The site on endoribonuclease YbeY, from an unclassified Planctomycetota bacterium, poses a mixed chemical problem. A strand with backbone groups available for hydrogen bonding lies among hydrophobic side chains, histidines and acidic loops, so a binder must cover nonpolar surface while accommodating the polar groups beside it. The binder here is a 125-residue nanobody. Every structure and outcome described is computed, and none has been measured.

Target sequence: MRIEVSFDVPADLNAEEARRAAEAALAHGGRSDGQLAIIFVSDETLAGLHGRFLGDPSRTDVMAFDLSDEEGAEFEVYISVDRAREVSASRSVSLQRELALYLVHGTLHLCGHDDHDEDARASMRRAETTIMDSLGYPRDDAPHEYASE

Starting nanobody: QVQLVESGGGSVQAGGSLRLSCAASGQFFGLSHVGWFRQAPGKEREGVAALDTEKGPTYYADSVKGRFTVSLDNAKNTVYLQMNSLKPEDTALYYCAAWTVTGGTRLTDYLKVYWGQGTQVTVSA

Numbering is sequential along each chain and follows no antibody scheme. In the starting model, the binder's CDR3 pairs backbone to backbone with target D61, V62, A64 and D66, while binder H33, F37, W99 and V101 gather around target F53 and L54. Each step makes replacements in the incumbent, the best design so far, and is compared with it.

## Step 1: H33E+R106S+L107K+T108L

Binder H33, in CDR1, rests on target L54. In CDR3, R106 has no stable partner, L107 hydrogen-bonds through its backbone to target T60, D61 and V62, and T108 lies against target V62 and H105.

The combination is predicted to be deleterious and is discarded. No reliable binding pose emerges, leaving no new contacts to interpret. A carboxylate beside the target's leucine could be unfavorable, but the loss cannot be assigned to any one replacement.

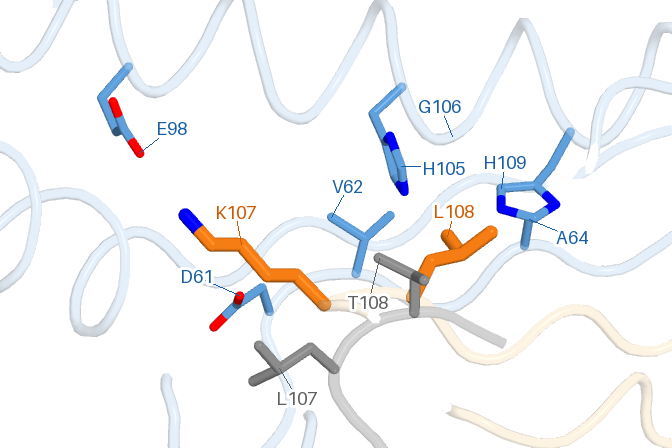
L107K and T108L near target D61, V62, H105 and H109, with old side chains in gray, new ones in orange and target residues in blue. In every panel, a dashed line is a polar contact in that particular model; the description keeps to bonds found in a majority of the models.

## Step 2: H33L

This step changes only binder H33, exchanging the imidazole that contacts target L54 for a branched aliphatic group.

The replacement is predicted to be deleterious, and the starting design remains the incumbent. Again the complex cannot be modelled with confidence. Although leucine is a natural partner for another leucine, hydrophobicity alone appears insufficient here; the flat shape or polarity of the ring may matter.

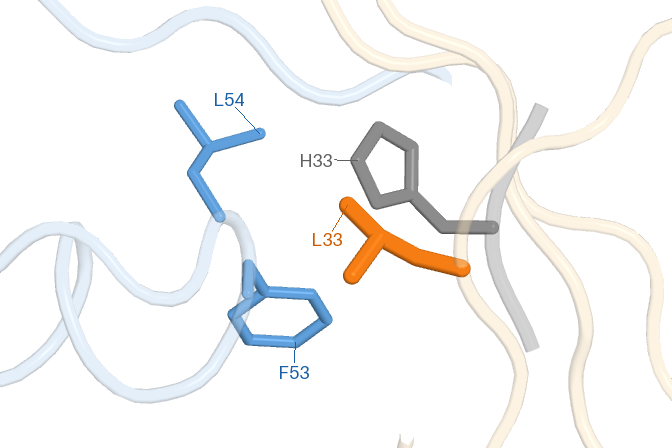
H33L beside target F53 and L54.

## Step 3: W99F

Binder W99, near the start of CDR3, packs against the side chain of target F53 and hydrogen-bonds to its backbone.

Phenylalanine is predicted to be deleterious, so tryptophan stays. The variant has no dependable pose. Its ring is smaller than indole and lacks the NH donor, so it probably gives up both packing surface and a bond that orients the binder.

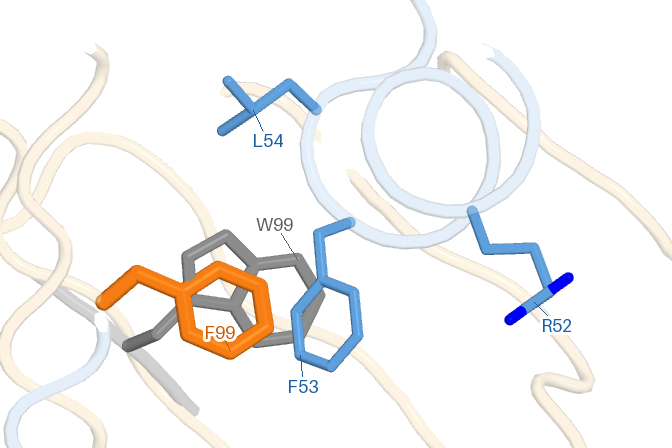
W99F with target R52, F53 and L54.

## Step 4: G104R

Binder G104, in CDR3, has no side chain and makes no consistent contact with the target.

Arginine here is predicted to be beneficial, and the variant becomes the incumbent. R104 only grazes target H50, L54 and H116, which does little to explain the gain. A positive charge may suit this acidic surface, or replacing glycine may limit the loop's flexibility.

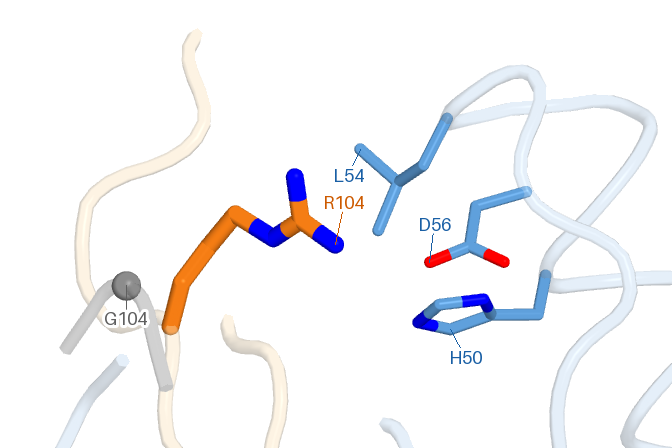
G104R near target H50, L54 and D56.

## Step 5: L107H

Besides its backbone bonds to target T60, D61 and V62, binder L107 packs in the incumbent against target D61, Y102, H105, H144 and Y146.

The replacement is predicted to be strongly beneficial and is carried forward. H107 retains the backbone bonds and lies against target D61, E145 and Y146. Elsewhere, binder V113 gains contact with target F65, while binder V101 leaves target L54, binder T108 leaves target H105, and binder Y110 loses a hydrogen bond to target D66. A flat ring with some polarity probably fits between the target's carboxylates and tyrosine better than leucine does.

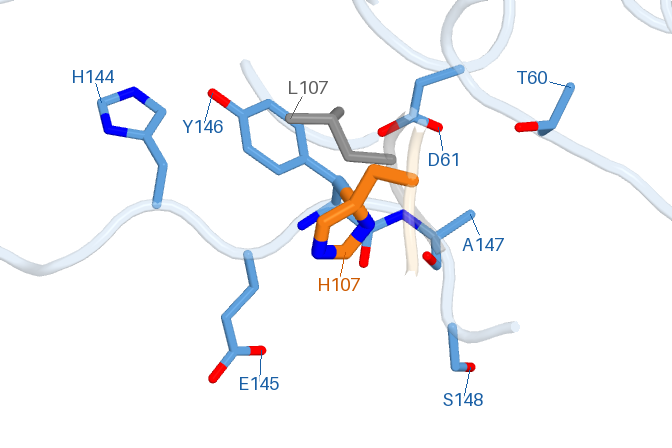
L107H among target T60, D61, E145 and Y146.

## Step 6: H33Y+T102I+G103A+T108H

Binder H33 now makes only slight contact with target F53 and L54. In CDR3, T102 and G103 have no stable partners, and T108 packs against target V62.

Together these replacements are predicted to be beneficial, and all four enter the incumbent. Binder H108 packs against target V62, H105 and H109 and hydrogen-bonds to target H105, H109 and D115. Binder Y33 rests on target L54, A103 brushes target H109, and I102 remains unengaged. Binder R104 also settles against target L54 and forms a salt bridge with target D56, while binder D109 gains contact with target M63.

Imidazole can both donate and accept hydrogen bonds, which suits a cluster of histidines and aspartate. H108 is therefore a plausible contributor, but no variant separates its effect from the others.

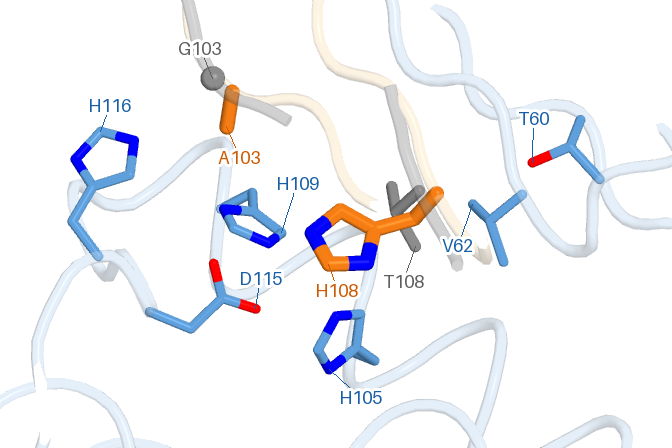
T108H and G103A near target V62, H105, H109 and D115.

## Step 7: Y33P

Binder Y33, introduced in the preceding step, lays its ring against target L54.

Proline is predicted to be strongly deleterious and is rejected. No trustworthy pose is obtained. Proline removes the aromatic surface and the backbone NH and restricts the main chain, so it may disturb the shape of CDR1 as well as the contact.

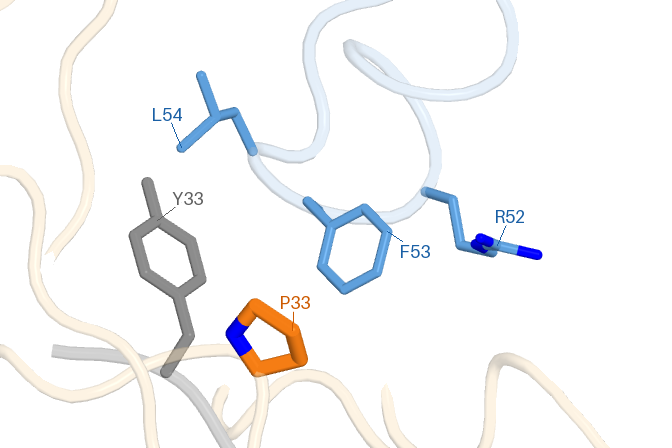
Y33P beside target R52, F53 and L54.

## Step 8: R104Y+R106P+D109V+Y110A

All four positions are in CDR3. Binder R104 contacts target L54 and D56, and R106 now has a salt bridge, packing and a backbone hydrogen bond with target E149. Binder D109 hydrogen-bonds to target H50 and T60, packs against target L54 and M63, and pairs with the backbone of target V62 and A64. Binder Y110 covers target A64, D66, H109 and L110.

The net effect is predicted to be neutral, leaving the incumbent in place. Binder Y104 keeps the packing on target L54 and hydrogen-bonds to target D56, and the backbone of P106 bonds to target T60. Binder V109 preserves the strand pairing and packing but loses the bonds to target H50 and T60. Binder A110 reaches only target H109, which A103 now also packs against, and binder H108 leaves target V62.

The intact backbone pairing may explain why so much side-chain change is tolerated, although gains and losses could also be cancelling.

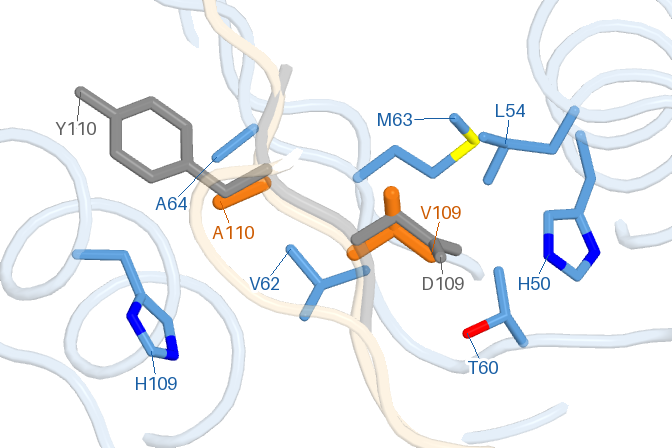
D109V and Y110A with target H50, L54, V62, A64 and H109.

## Step 9: R106P

One replacement from the preceding set is made alone, removing the binder arginine that forms a salt bridge with target E149.

It is predicted to be neutral, and R106 is retained. P106 makes only glancing contact with target R59, T60 and E149. The salt bridge thus seems dispensable, perhaps because E149 is the last residue of the target chain and likely to be mobile and well solvated.

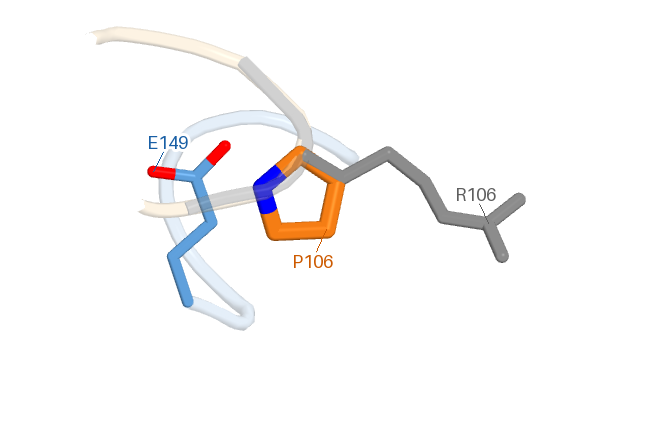
R106P near target E149.

## Step 10: L111I

Binder L111, in CDR3, packs against target F53 and F65 while its backbone pairs with target A64 and D66.

Although it only moves a methyl group, this replacement is predicted to be strongly deleterious and is not kept. I111 maintains the backbone bonds and the contact with target F65, but touches target L54 instead of F53. Binder V113 loses target F65, and binder Y33 gains a hydrogen bond to the backbone of target L54. Branching next to the main chain probably prevents isoleucine from filling the space between the two phenylalanines as leucine does.

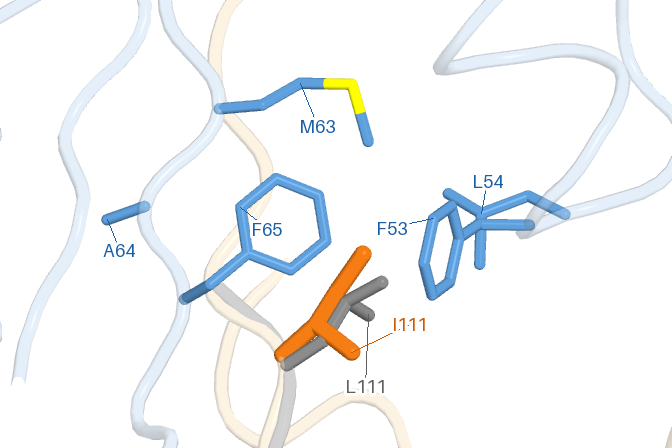
L111I among target F53, L54, A64 and F65.

## Step 11: Y33R+T58S+D109E+Y110I

Binder Y33 rests on target L54, and T58, in CDR2, lies at the edge of contact with target G55. Binder D109 bonds to target H50 and T60 from the paired strand, and Y110 spans target A64, D66, H109 and L110.

This set is predicted to be deleterious, and the incumbent stands. Binder R33 packs against target L54 and bonds to its backbone, while S58 stays peripheral. Binder E109 preserves the hydrogen bonds, but its packing shifts from target M63 toward H50 and T60. Binder I110 contacts only target A64 and H109. Binder R104 leaves target L54, and binder H108 trades packing on target H109 for target Y146.

The longer acid may displace its neighbors, or the loss of the ring at binder position 33 may be costly. Reduced coverage at binder position 110 is a less convincing cause, since alanine was tolerated there in step 8, albeit in another combination.

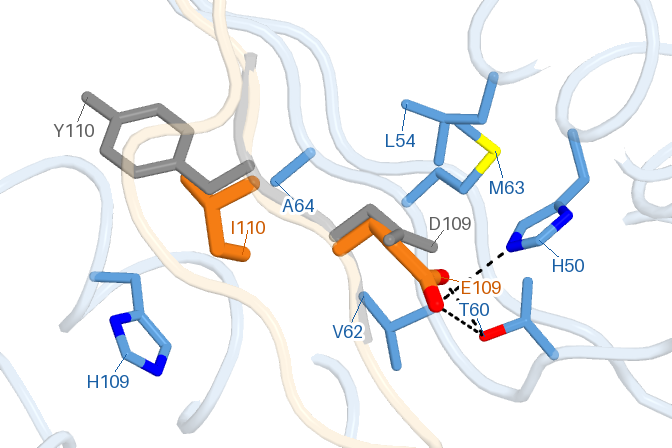
D109E and Y110I with target H50, T60, M63, A64 and H109.

## Step 12: W99Y

Binder W99 still packs against target F53 and donates a hydrogen bond to its backbone. Tyrosine offers a smaller ring with a hydroxyl donor.

The exchange is predicted to be deleterious, so W99 remains. Y99 makes both kinds of contact with target F53, and the contacts alone do not explain the loss. Taken with W99F, the result suggests that the size and geometry of indole matter beyond simply supplying a donor.

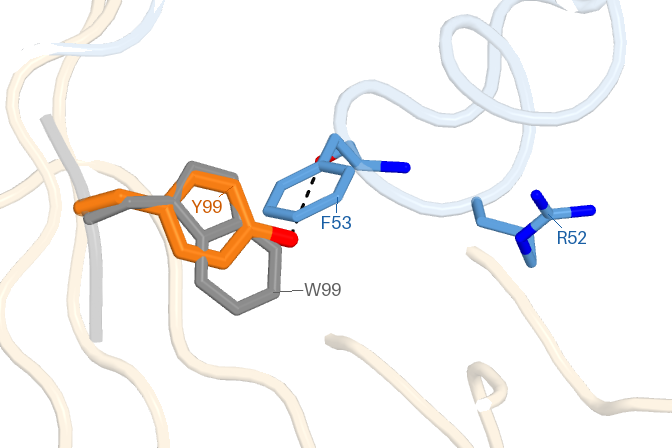
W99Y beside target R52 and F53.

## Step 13: T58A+D109E+Y110N+L111I

Binder T58 skims target G55. Along the paired strand, binder D109 bonds to target H50 and T60, Y110 covers target A64, D66, H109 and L110, and L111 sits against target F53 and F65.

A strongly deleterious effect is predicted, and none of these replacements is adopted. Binder A58 stays marginal, E109 keeps its hydrogen bonds, and N110 only brushes target A64, H109 and L110. Binder I111 again exchanges target F53 for L54, whose backbone again bonds to binder Y33. Binder R104 leaves target L54, and binder H108 loses its bonds to target H105 and D115. L111I caused a large predicted loss alone and could account for this one, though the other replacements may add to it.

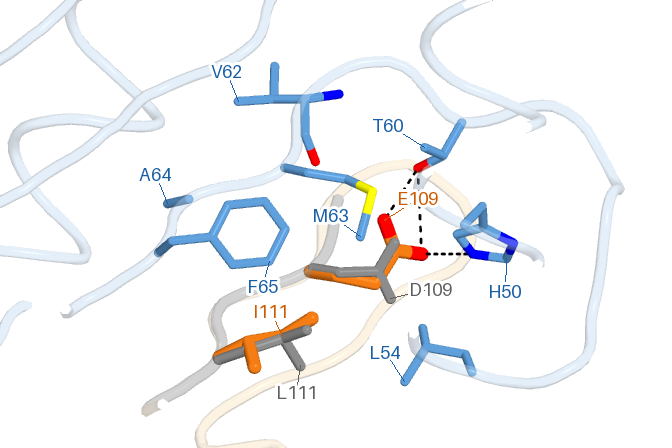
D109E and L111I with target H50, F53, L54, T60 and F65.

## Step 14: Y59F

Binder Y59, in CDR2, packs against target R52 in the incumbent.

Removing its hydroxyl is predicted to be neutral, and the incumbent is unchanged. F59 makes the same contact, which suggests that the ring is sufficient for this interaction with the arginine.

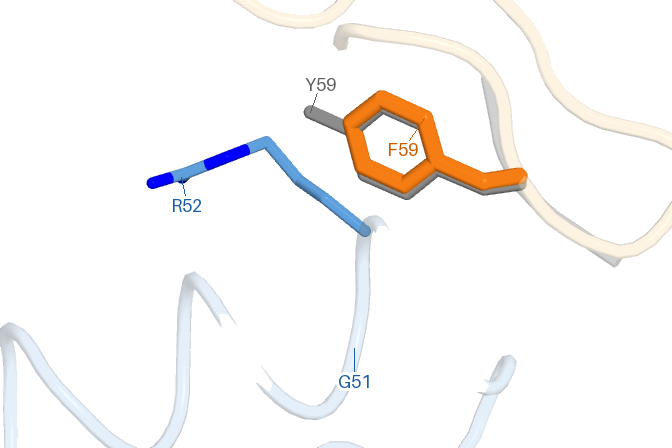
Y59F near target G51 and R52.

## Step 15: H107W

In the incumbent, binder H107 keeps its backbone bonds to target T60, D61 and V62. It also hydrogen-bonds to target D61 and the backbone of target E145, and packs against target E145, Y146 and E149.

Tryptophan is predicted to be neutral, so histidine stays. W107 retains the backbone bonds, lacks the other hydrogen bonds, and packs against target D61, R83 and Y146. Binder H108 also gains contact with target Y146. The larger ring may compensate for the lost polar contacts, implying that this position accommodates more than one nitrogen-containing aromatic side chain.

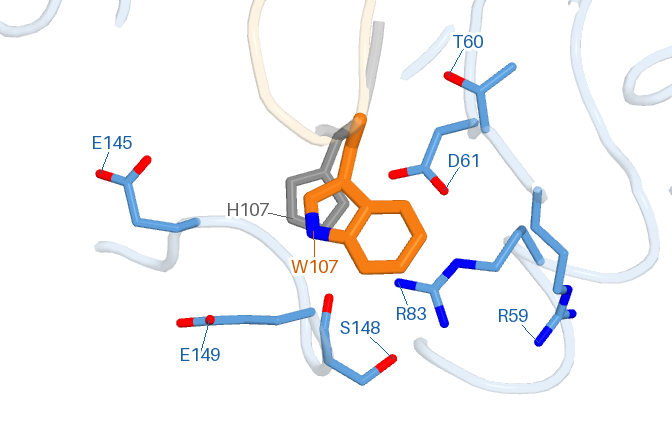
H107W among target D61, R83, E145 and E149.

## What the predictions favor

The best design overall is the one from step 6, carrying H33Y+T102I+G103A+G104R+L107H+T108H. Its interface is modelled with confidence, and it is predicted to be a large improvement on the start.

Final nanobody: QVQLVESGGGSVQAGGSLRLSCAASGQFFGLSYVGWFRQAPGKEREGVAALDTEKGPTYYADSVKGRFTVSLDNAKNTVYLQMNSLKPEDTALYYCAAWTVIARTRHHDYLKVYWGQGTQVTVSA

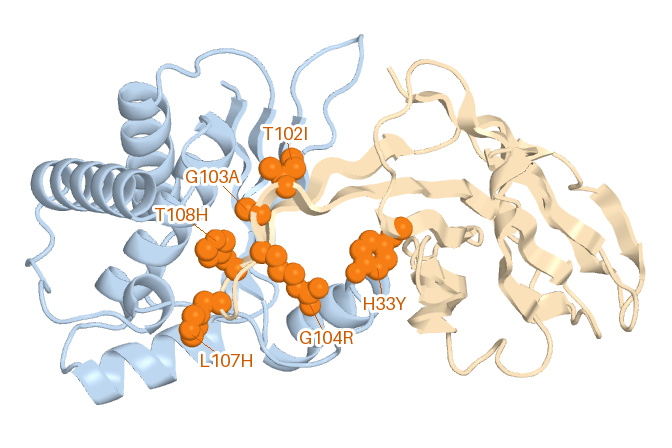
The final complex, with the target in pale blue, the binder in pale orange and the side chains that differ from the start as orange spheres.

The predictions favor a CDR3 whose residues 107, 109, 111 and 113 pair with the target backbone from D61 to D66, supported by closely fitted packing around target F53, L54 and F65. That patch calls for tryptophan at binder position 99, leucine at 111 and apparently an aromatic ring at 33. Phenylalanine or tyrosine at 99, isoleucine at 111, and leucine or proline at 33 are best avoided, however conservative some of them look.

On the polar side, the models favor histidine or tryptophan at binder position 107, beside target D61 and Y146, and arginine over glycine at 104, near target D56. Histidine at binder position 108 complements target H105, H109 and D115, although its benefit is seen only in combination. Binder positions 59 and 106 tolerate the replacements tried singly. Positions 109 and 110 accept valine and alanine within one neutral set, whereas glutamate at 109 appears only in sets predicted to be deleterious and warrants caution.